User: The target is an HMA domain-containing protein from bacteria: MLDEFRLRADSLEFRGGWYNAAMTLVEVTYELQSPLTEQQLRHLGEFANTYGLRRFRIDESKKQLSFEYDASRLRETQVAHALGQARIAVARKVN
The starting antibody Fv, numbered sequentially along each chain, is: VH: EVKLDETGGGLVQPGRPMKLSCVASGFDISNKYMNWVRQSPEKGLEWVAQIRIQYFKYETYYSDSVKGRFTISRDDSKSSVYLQMNNLRAEDMGIYYCTSSSFSVMYWGQGTLVTVSA VL: DVVMTQTPLSLPVSLGDQASISCRSSQSVEDDLGSTYLHWYLQKPGQSPKLLIYKVSKRHSGVPDRFSGSGSGTDFTLKISRVEAEDLGVYFCSQDNDKPYTFGGGTKLEIK

Predicted complex (target, then binder):
Amino acid sequence: MLDEFRLRADSLEFRGGWYNAAMTLVEVTYELQSPLTEQQLRHLGEFANTYGLRRFRIDESKKQLSFEYDASRLRETQVAHALGQARIAVARKVN
Amino acid sequence: EVKLDETGGGLVQPGRPMKLSCVASGFDISNKYMNWVRQSPEKGLEWVAQIRIQYFKYETYYSDSVKGRFTISRDDSKSSVYLQMNNLRAEDMGIYYCTSSSFSVMYWGQGTLVTVSA
Amino acid sequence: DVVMTQTPLSLPVSLGDQASISCRSSQSVEDDLGSTYLHWYLQKPGQSPKLLIYKVSKRHSGVPDRFSGSGSGTDFTLKISRVEAEDLGVYFCSQDNDKPYTFGGGTKLEIK
Repeated sequence: MLDEFRLRADSLEFRGGWYNAAMTLVEVTYELQSPLTEQQLRHLGEFANTYGLRRFRIDESKKQLSFEYDASRLRETQVAHALGQARIAVARKVN
Repeated sequence: EVKLDETGGGLVQPGRPMKLSCVASGFDISNKYMNWVRQSPEKGLEWVAQIRIQYFKYETYYSDSVKGRFTISRDDSKSSVYLQMNNLRAEDMGIYYCTSSSFSVMYWGQGTLVTVSA
Repeated sequence: DVVMTQTPLSLPVSLGDQASISCRSSQSVEDDLGSTYLHWYLQKPGQSPKLLIYKVSKRHSGVPDRFSGSGSGTDFTLKISRVEAEDLGVYFCSQDNDKPYTFGGGTKLEIK
């Protein structure tokens, strides 16, 4: 399955491949201390593919990174771990 | 179906310009790094140029062999990538592939032949 | 520039044989976060290269499990456990960790 990113004015969105009508969709948003590097984006894309995330999105103007996932299959602690593995400096969780 | 279709190749005299085009279908290139890679019997596969995505301000990179002569550009609204080649030399001869990558995986078009001959 | 050196240049085999192709990089192709950007492509006659293995050992979608990649540091190997006629062609290793992106010289897998 190919990674798919969608570009809007100052944001980038990656979508995974699966939808299931019975899922509990959750979005978590983090404020970043700095813009993501290419290496960090490569690692996020690989995380998303490996775990089948619905999507992740980067809002450059707000310096925010959001993940949308099925909470019955993926836990926020796994998302936070992926951020740590990619050395992504988070200022705070927004939601 | 994912496709990258290169056009614009052909015969050109040394010192003359040529412009290659690449049209993508079946996917959105706006979030893909786009490259040109060429292949010749003498040098094998050789990366030529890259243009990044808007998140990285459409930055461009060139191999040393083409810097100052070649310009890569993109028009995401037309799903297209271009390579303007100026002052062509014999060593620029080869098959030119448009490639698309999602940071880890590179997809290739079928290529367009550039022949540089007096 | 990272130089990618493949051996052998030509690999004659019988169908059903195991094949092994070596790629050596002149320096590490590992990023600061621990990912190694070493990939393998197959180019069949008259076609463009097609991805087989990415990041050393990960099979691209649709690639048979008789293809396996391994290695670390600067030494990498592609193995084909039982060569089939569809596997014939030229194999390239590549790196896209450092610009310029570079490719090996190729290994032609052909019938004895």
All structures and binding effects here are computed predictions, with no experimental measurements behind them.

What does light-chain K99R do in the first round?

Advisor: It ranks better and becomes the working design. The CDR-L3 lysine only grazes target E38, whereas arginine, with its broader charged tip, forms a salt bridge to it. That may explain the gain, though contacts also shift elsewhere: light-chain D32 gains a backbone hydrogen bond to target Q39, and heavy-chain I53 leaves target L12.

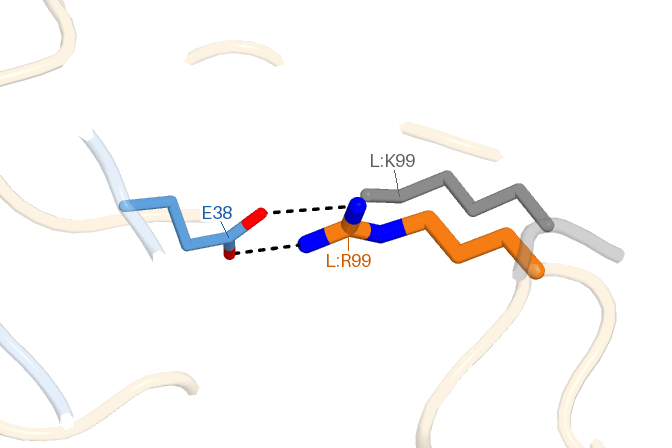
Light-chain K99R beside target E38, with the old side chain gray, the new one orange and target residues blue. Here and below, any dashes link polar atoms that lie close in one sampled model; the text goes by what most predictions agree on, which may be fewer bonds.

User: What about light-chain D31L?

Advisor: The variant is far less likely to bind, by the model, and is dropped. This CDR-L1 aspartate rests against target Q39 and hydrogen-bonds to target H43. Leucine is similar in size but cannot make that bond, which may be why no reliable pose emerges.

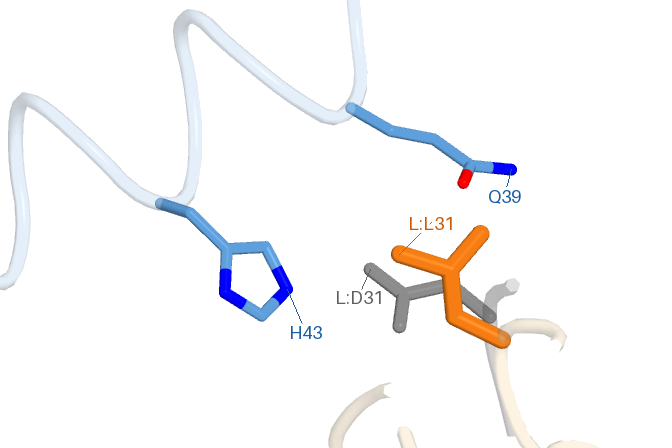
Light-chain D31L, laid onto the working design's pose, with target Q39 and H43.

User: How does light-chain L33I + D96R fare?

Advisor: It ranks far worse and is set aside. Light-chain L33 nestles among target Q39, Q40, H43, A86 and R87, while light-chain D96 holds target R42 through a salt bridge and a backbone hydrogen bond. The variant has no dependable pose. Placing arginine opposite arginine is a plausible cause, but isoleucine's different branching could also matter, and this round cannot separate them.

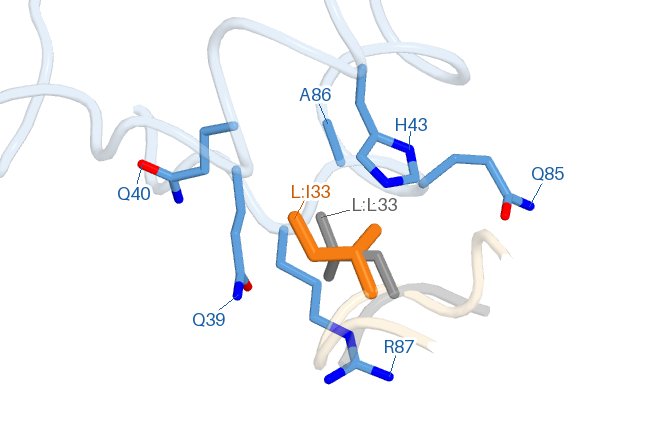
Light-chain L33I with target Q39, Q40, H43, A86 and R87.

User: And heavy-chain F103D + light-chain L33E?

Advisor: This pair is predicted to destabilize the complex severely, so neither mutation is kept. Heavy-chain F103, in CDR-H3, lies against target R42 and G45 and makes a backbone hydrogen bond to R42. Both mutations put a charge where a hydrophobic side chain was packed, probably at a cost in shed water. The model cannot place the variant with confidence, and either mutation could be responsible.

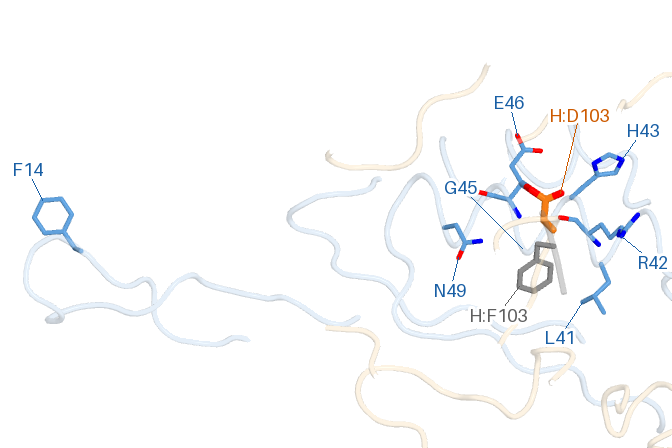
Heavy-chain F103D with target F14, L41, R42, G45 and E46.

User: What happens with heavy-chain Q54R?

Advisor: The modelled interface improves, and R54 joins the working design. The CDR-H2 glutamine hydrogen-bonds to the backbone of target A9. Arginine keeps that bond, reaches the backbone of target S11 and forms a salt bridge with target E60, so its length and charge seem to suit these loops. Heavy-chain N31 also gains a bond to the backbone of target E13, while light-chain contacts with target Q39 and Q40 thin out.

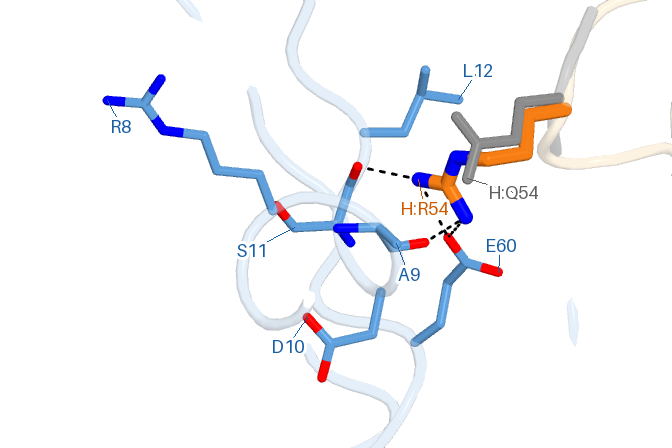
Heavy-chain Q54R with target A9, D10, S11 and E60.

User: Does light-chain H60F change anything?

Advisor: It ranks about the same, and H60 stays. Neither histidine nor phenylalanine makes lasting contact with the target from this CDR-L2 position, so the new ring has nothing there to engage.

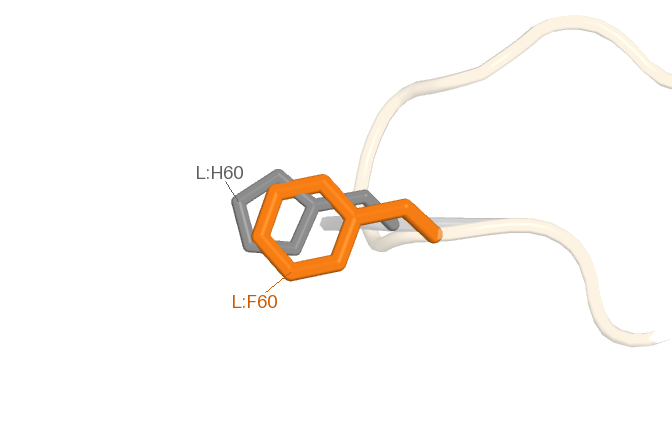
Light-chain H60F, with no target residue close enough to be drawn.

User: What about light-chain R99W?

Advisor: By the model it is about as likely to bind, so the working design keeps R99. Tryptophan gives up the salt bridge to target E38 and finds no steady contact of its own. New hydrogen bonds may compensate: heavy-chain S104 to target R42, and light-chain D31 and S35 to target Q39 and E46, respectively. That salt bridge therefore looks replaceable.

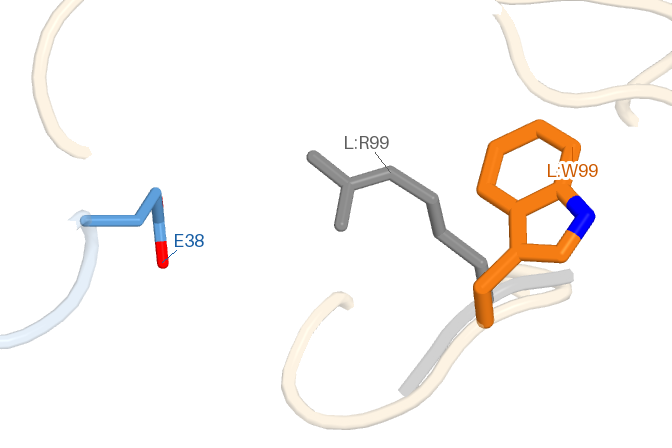
Light-chain R99W beside target E38.

User: How does heavy-chain F56V turn out?

Advisor: The modelled interface deteriorates sharply, and F56 is retained. Its ring spreads from CDR-H2 over target T37, E38 and L41, whereas the much shorter valine loses steady contact. The pose shifts, with heavy-chain Y33 leaving target E38 and heavy-chain N31 leaving target F14. A few new contacts form elsewhere, but the ring appears to be what seats the antibody at this end of the helix.

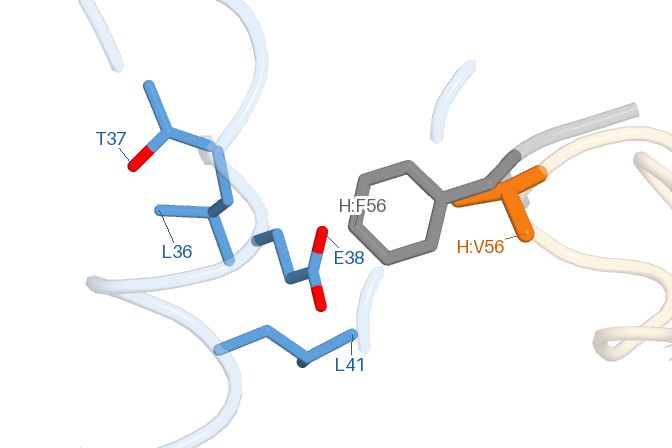
Heavy-chain F56V with target L36, T37, E38 and L41.

User: What does light-chain L33S do?

Advisor: It ranks worse and is not carried forward. Leucine touches target Q39, H43, A86 and R87, but serine reaches only H43, and neighbouring light-chain S35 loses its hydrogen bond to that histidine. A small polar side chain probably leaves this patch underfilled, despite a new bond from heavy-chain R54 to the backbone of target R8.

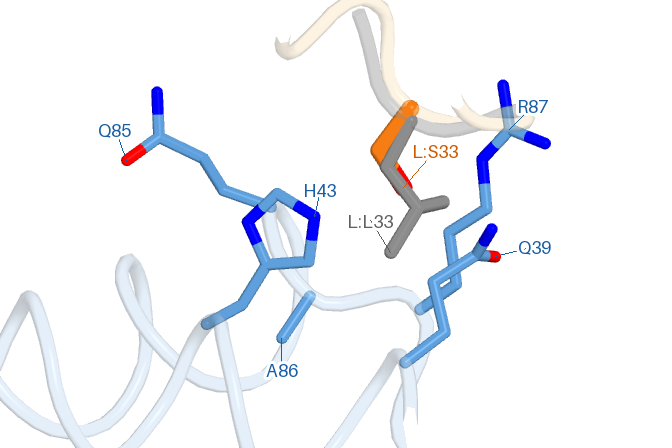
Light-chain L33S with target Q39, H43, A86 and R87.

User: And light-chain D31Y?

Advisor: Tyrosine is predicted to destabilize the complex greatly, so D31 stays. It still leans on target Q39 but lacks the hydrogen bond to target H43. Light-chain S35 also lets go of H43, and heavy-chain Y33 loses its bond to target E38, although light-chain D32 gains a salt bridge to target R87. Together with D31L, this suggests the position needs a compact hydrogen-bond acceptor.

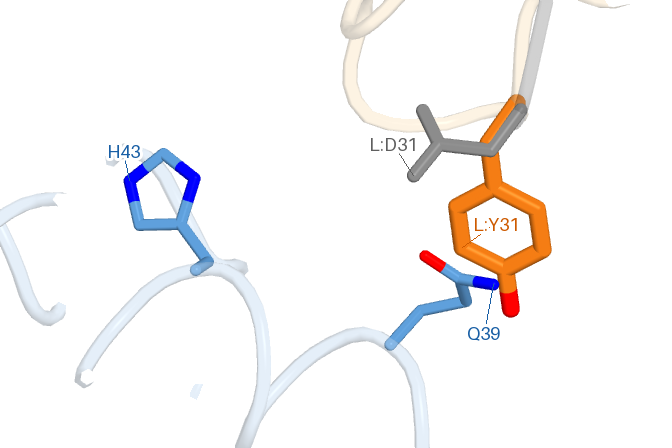
Light-chain D31Y with target Q39 and H43.

User: What is the effect of heavy-chain Y55L?

Advisor: The modelled interface holds roughly level, and the working design keeps Y55. Tyrosine sits against target L12, L36, I58 and E60 and hydrogen-bonds to the L36 backbone. Leucine loses L36 but preserves the remaining packing, while heavy-chain S104 picks up a bond to target E46. Hydrophobic bulk seems to matter more here than the hydroxyl.

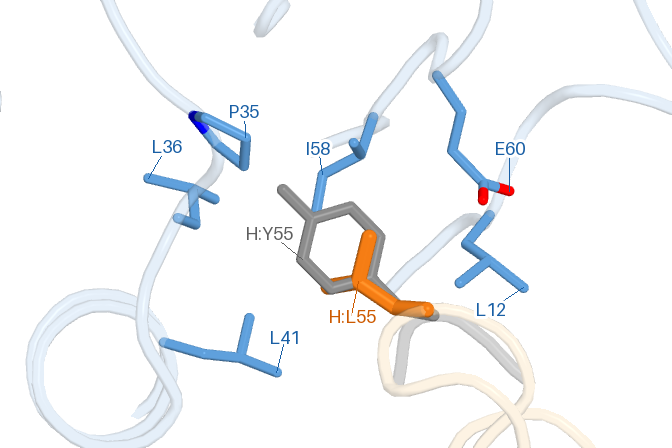
Heavy-chain Y55L with target L12, L36, I58 and E60.

User: How about heavy-chain R52A + light-chain D98N?

Advisor: This variant is more likely to bind, by the model, and both mutations enter the working design. Alanine removes the salt bridge from heavy-chain R52 to target E38, and light-chain position 98 has no stable target contact before or after. Heavy-chain R54 also loses its bond to target S11. The contacts do not explain the gain, and neither mutation can be credited alone.

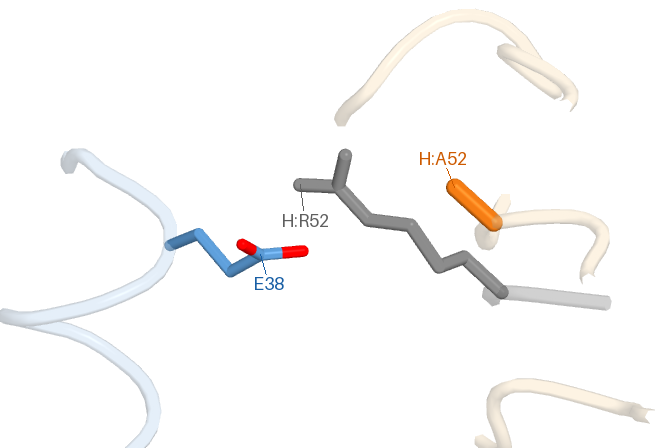
Heavy-chain R52A beside target E38.

User: What comes of heavy-chain S104D?

Advisor: Its rank hardly moves, so S104 remains. The CDR-H3 serine only brushes target R42 and E46, and aspartate brushes target N49 instead, without forming a salt bridge to R42. Heavy-chain R54 regains its bond to target S11, while light-chain D31 loses packing against target Q39.

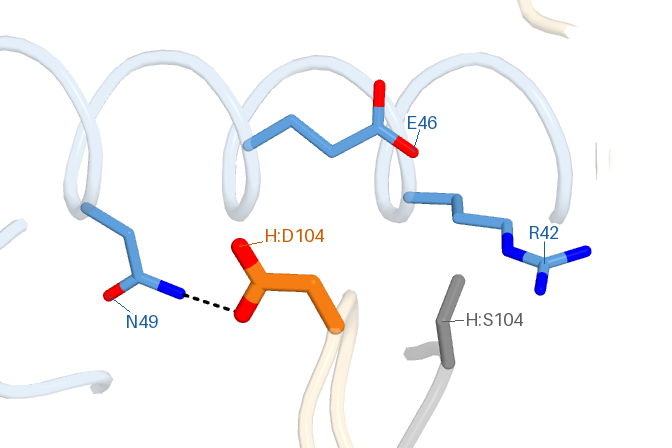
Heavy-chain S104D with target R42, E46 and N49.

User: And heavy-chain S102Q?

Advisor: It is predicted neither to stabilize nor to destabilize the complex appreciably, and is not adopted. Serine has no regular contact with the target from this CDR-H3 position. The longer glutamine just reaches target F14, apparently too lightly to matter.

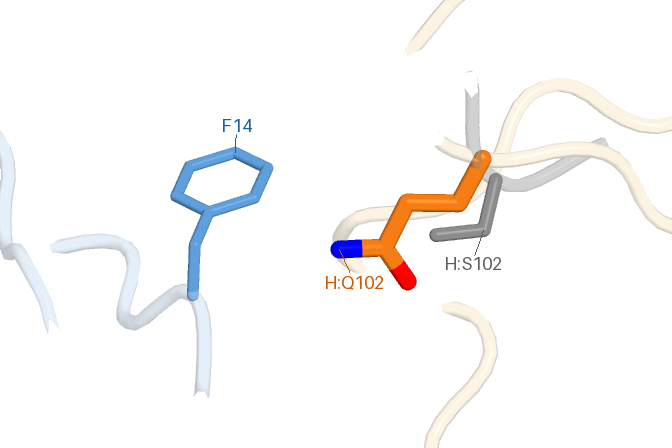
Heavy-chain S102Q beside target F14.

User: What about heavy-chain D28S + light-chain E30Q?

Advisor: The pair ranks about level with the working design, which stays as it is. Each mutation removes a negative charge from its chain's first CDR, but neither position engages the target steadily with its old or new side chain.

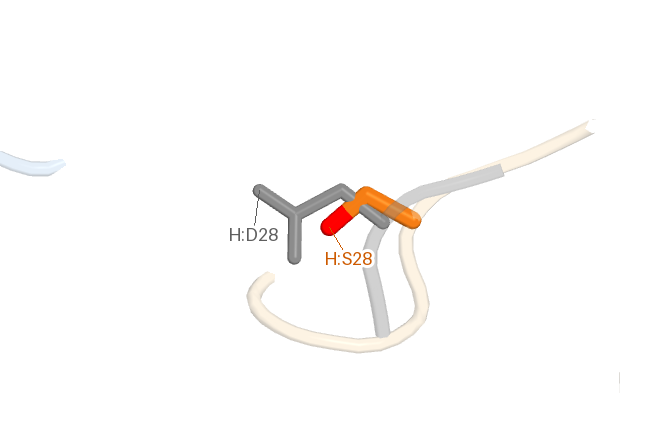
Heavy-chain D28S, with no target residue near enough to be shown.

User: Which design comes out best overall?

Advisor: The one carrying heavy-chain R52A + Q54R and light-chain D98N + K99R. It ranks far better than the start, and its interface is predicted with confidence.

Its sequence is: VH: EVKLDETGGGLVQPGRPMKLSCVASGFDISNKYMNWVRQSPEKGLEWVAQIAIRYFKYETYYSDSVKGRFTISRDDSKSSVYLQMNNLRAEDMGIYYCTSSSFSVMYWGQGTLVTVSA VL: DVVMTQTPLSLPVSLGDQASISCRSSQSVEDDLGSTYLHWYLQKPGQSPKLLIYKVSKRHSGVPDRFSGSGSGTDFTLKISRVEAEDLGVYFCSQDNNRPYTFGGGTKLEIK

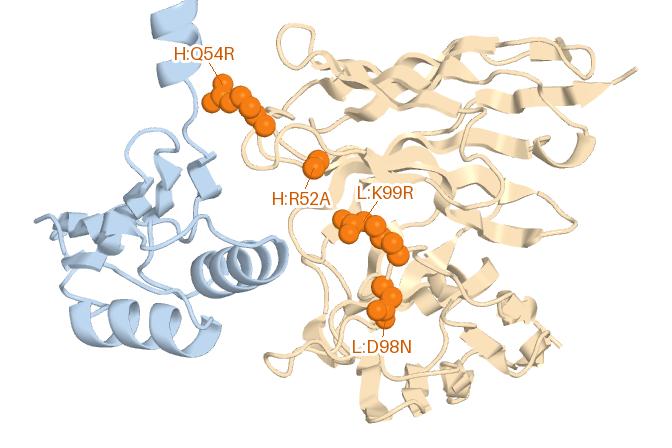
The whole final complex, with the target pale blue, the binder pale orange and side chains that differ from the start as orange spheres.

User: What does this target want from a binder?

Advisor: The predictions favor a binder that covers the target helix from E38 to E46 with both packing and polar contacts. The clearest preferences are a large ring at heavy-chain 56 over target T37, E38 and L41, aspartate at light-chain 31 facing target H43, and leucine at light-chain 33 between target Q39, H43, A86 and R87. Heavy-chain F103 and light-chain D96 hold target R42 and look worth preserving, though each is changed only alongside another mutation.

Arginine is favored at heavy-chain 54, where it reaches target E60 and the backbone around A9. Heavy-chain 55 accepts tyrosine or leucine against target L12 and I58. At target E38, light-chain R99 is preferred to lysine, but tryptophan does about as well, and the best design manages without the heavy-chain R52 salt bridge.

The predictions argue against shrinking heavy-chain F56 or light-chain L33, and against hydrophobic or bulky replacements for light-chain D31. More tentatively, avoid charges in the packed hydrophobic positions and a positive charge opposite target R42.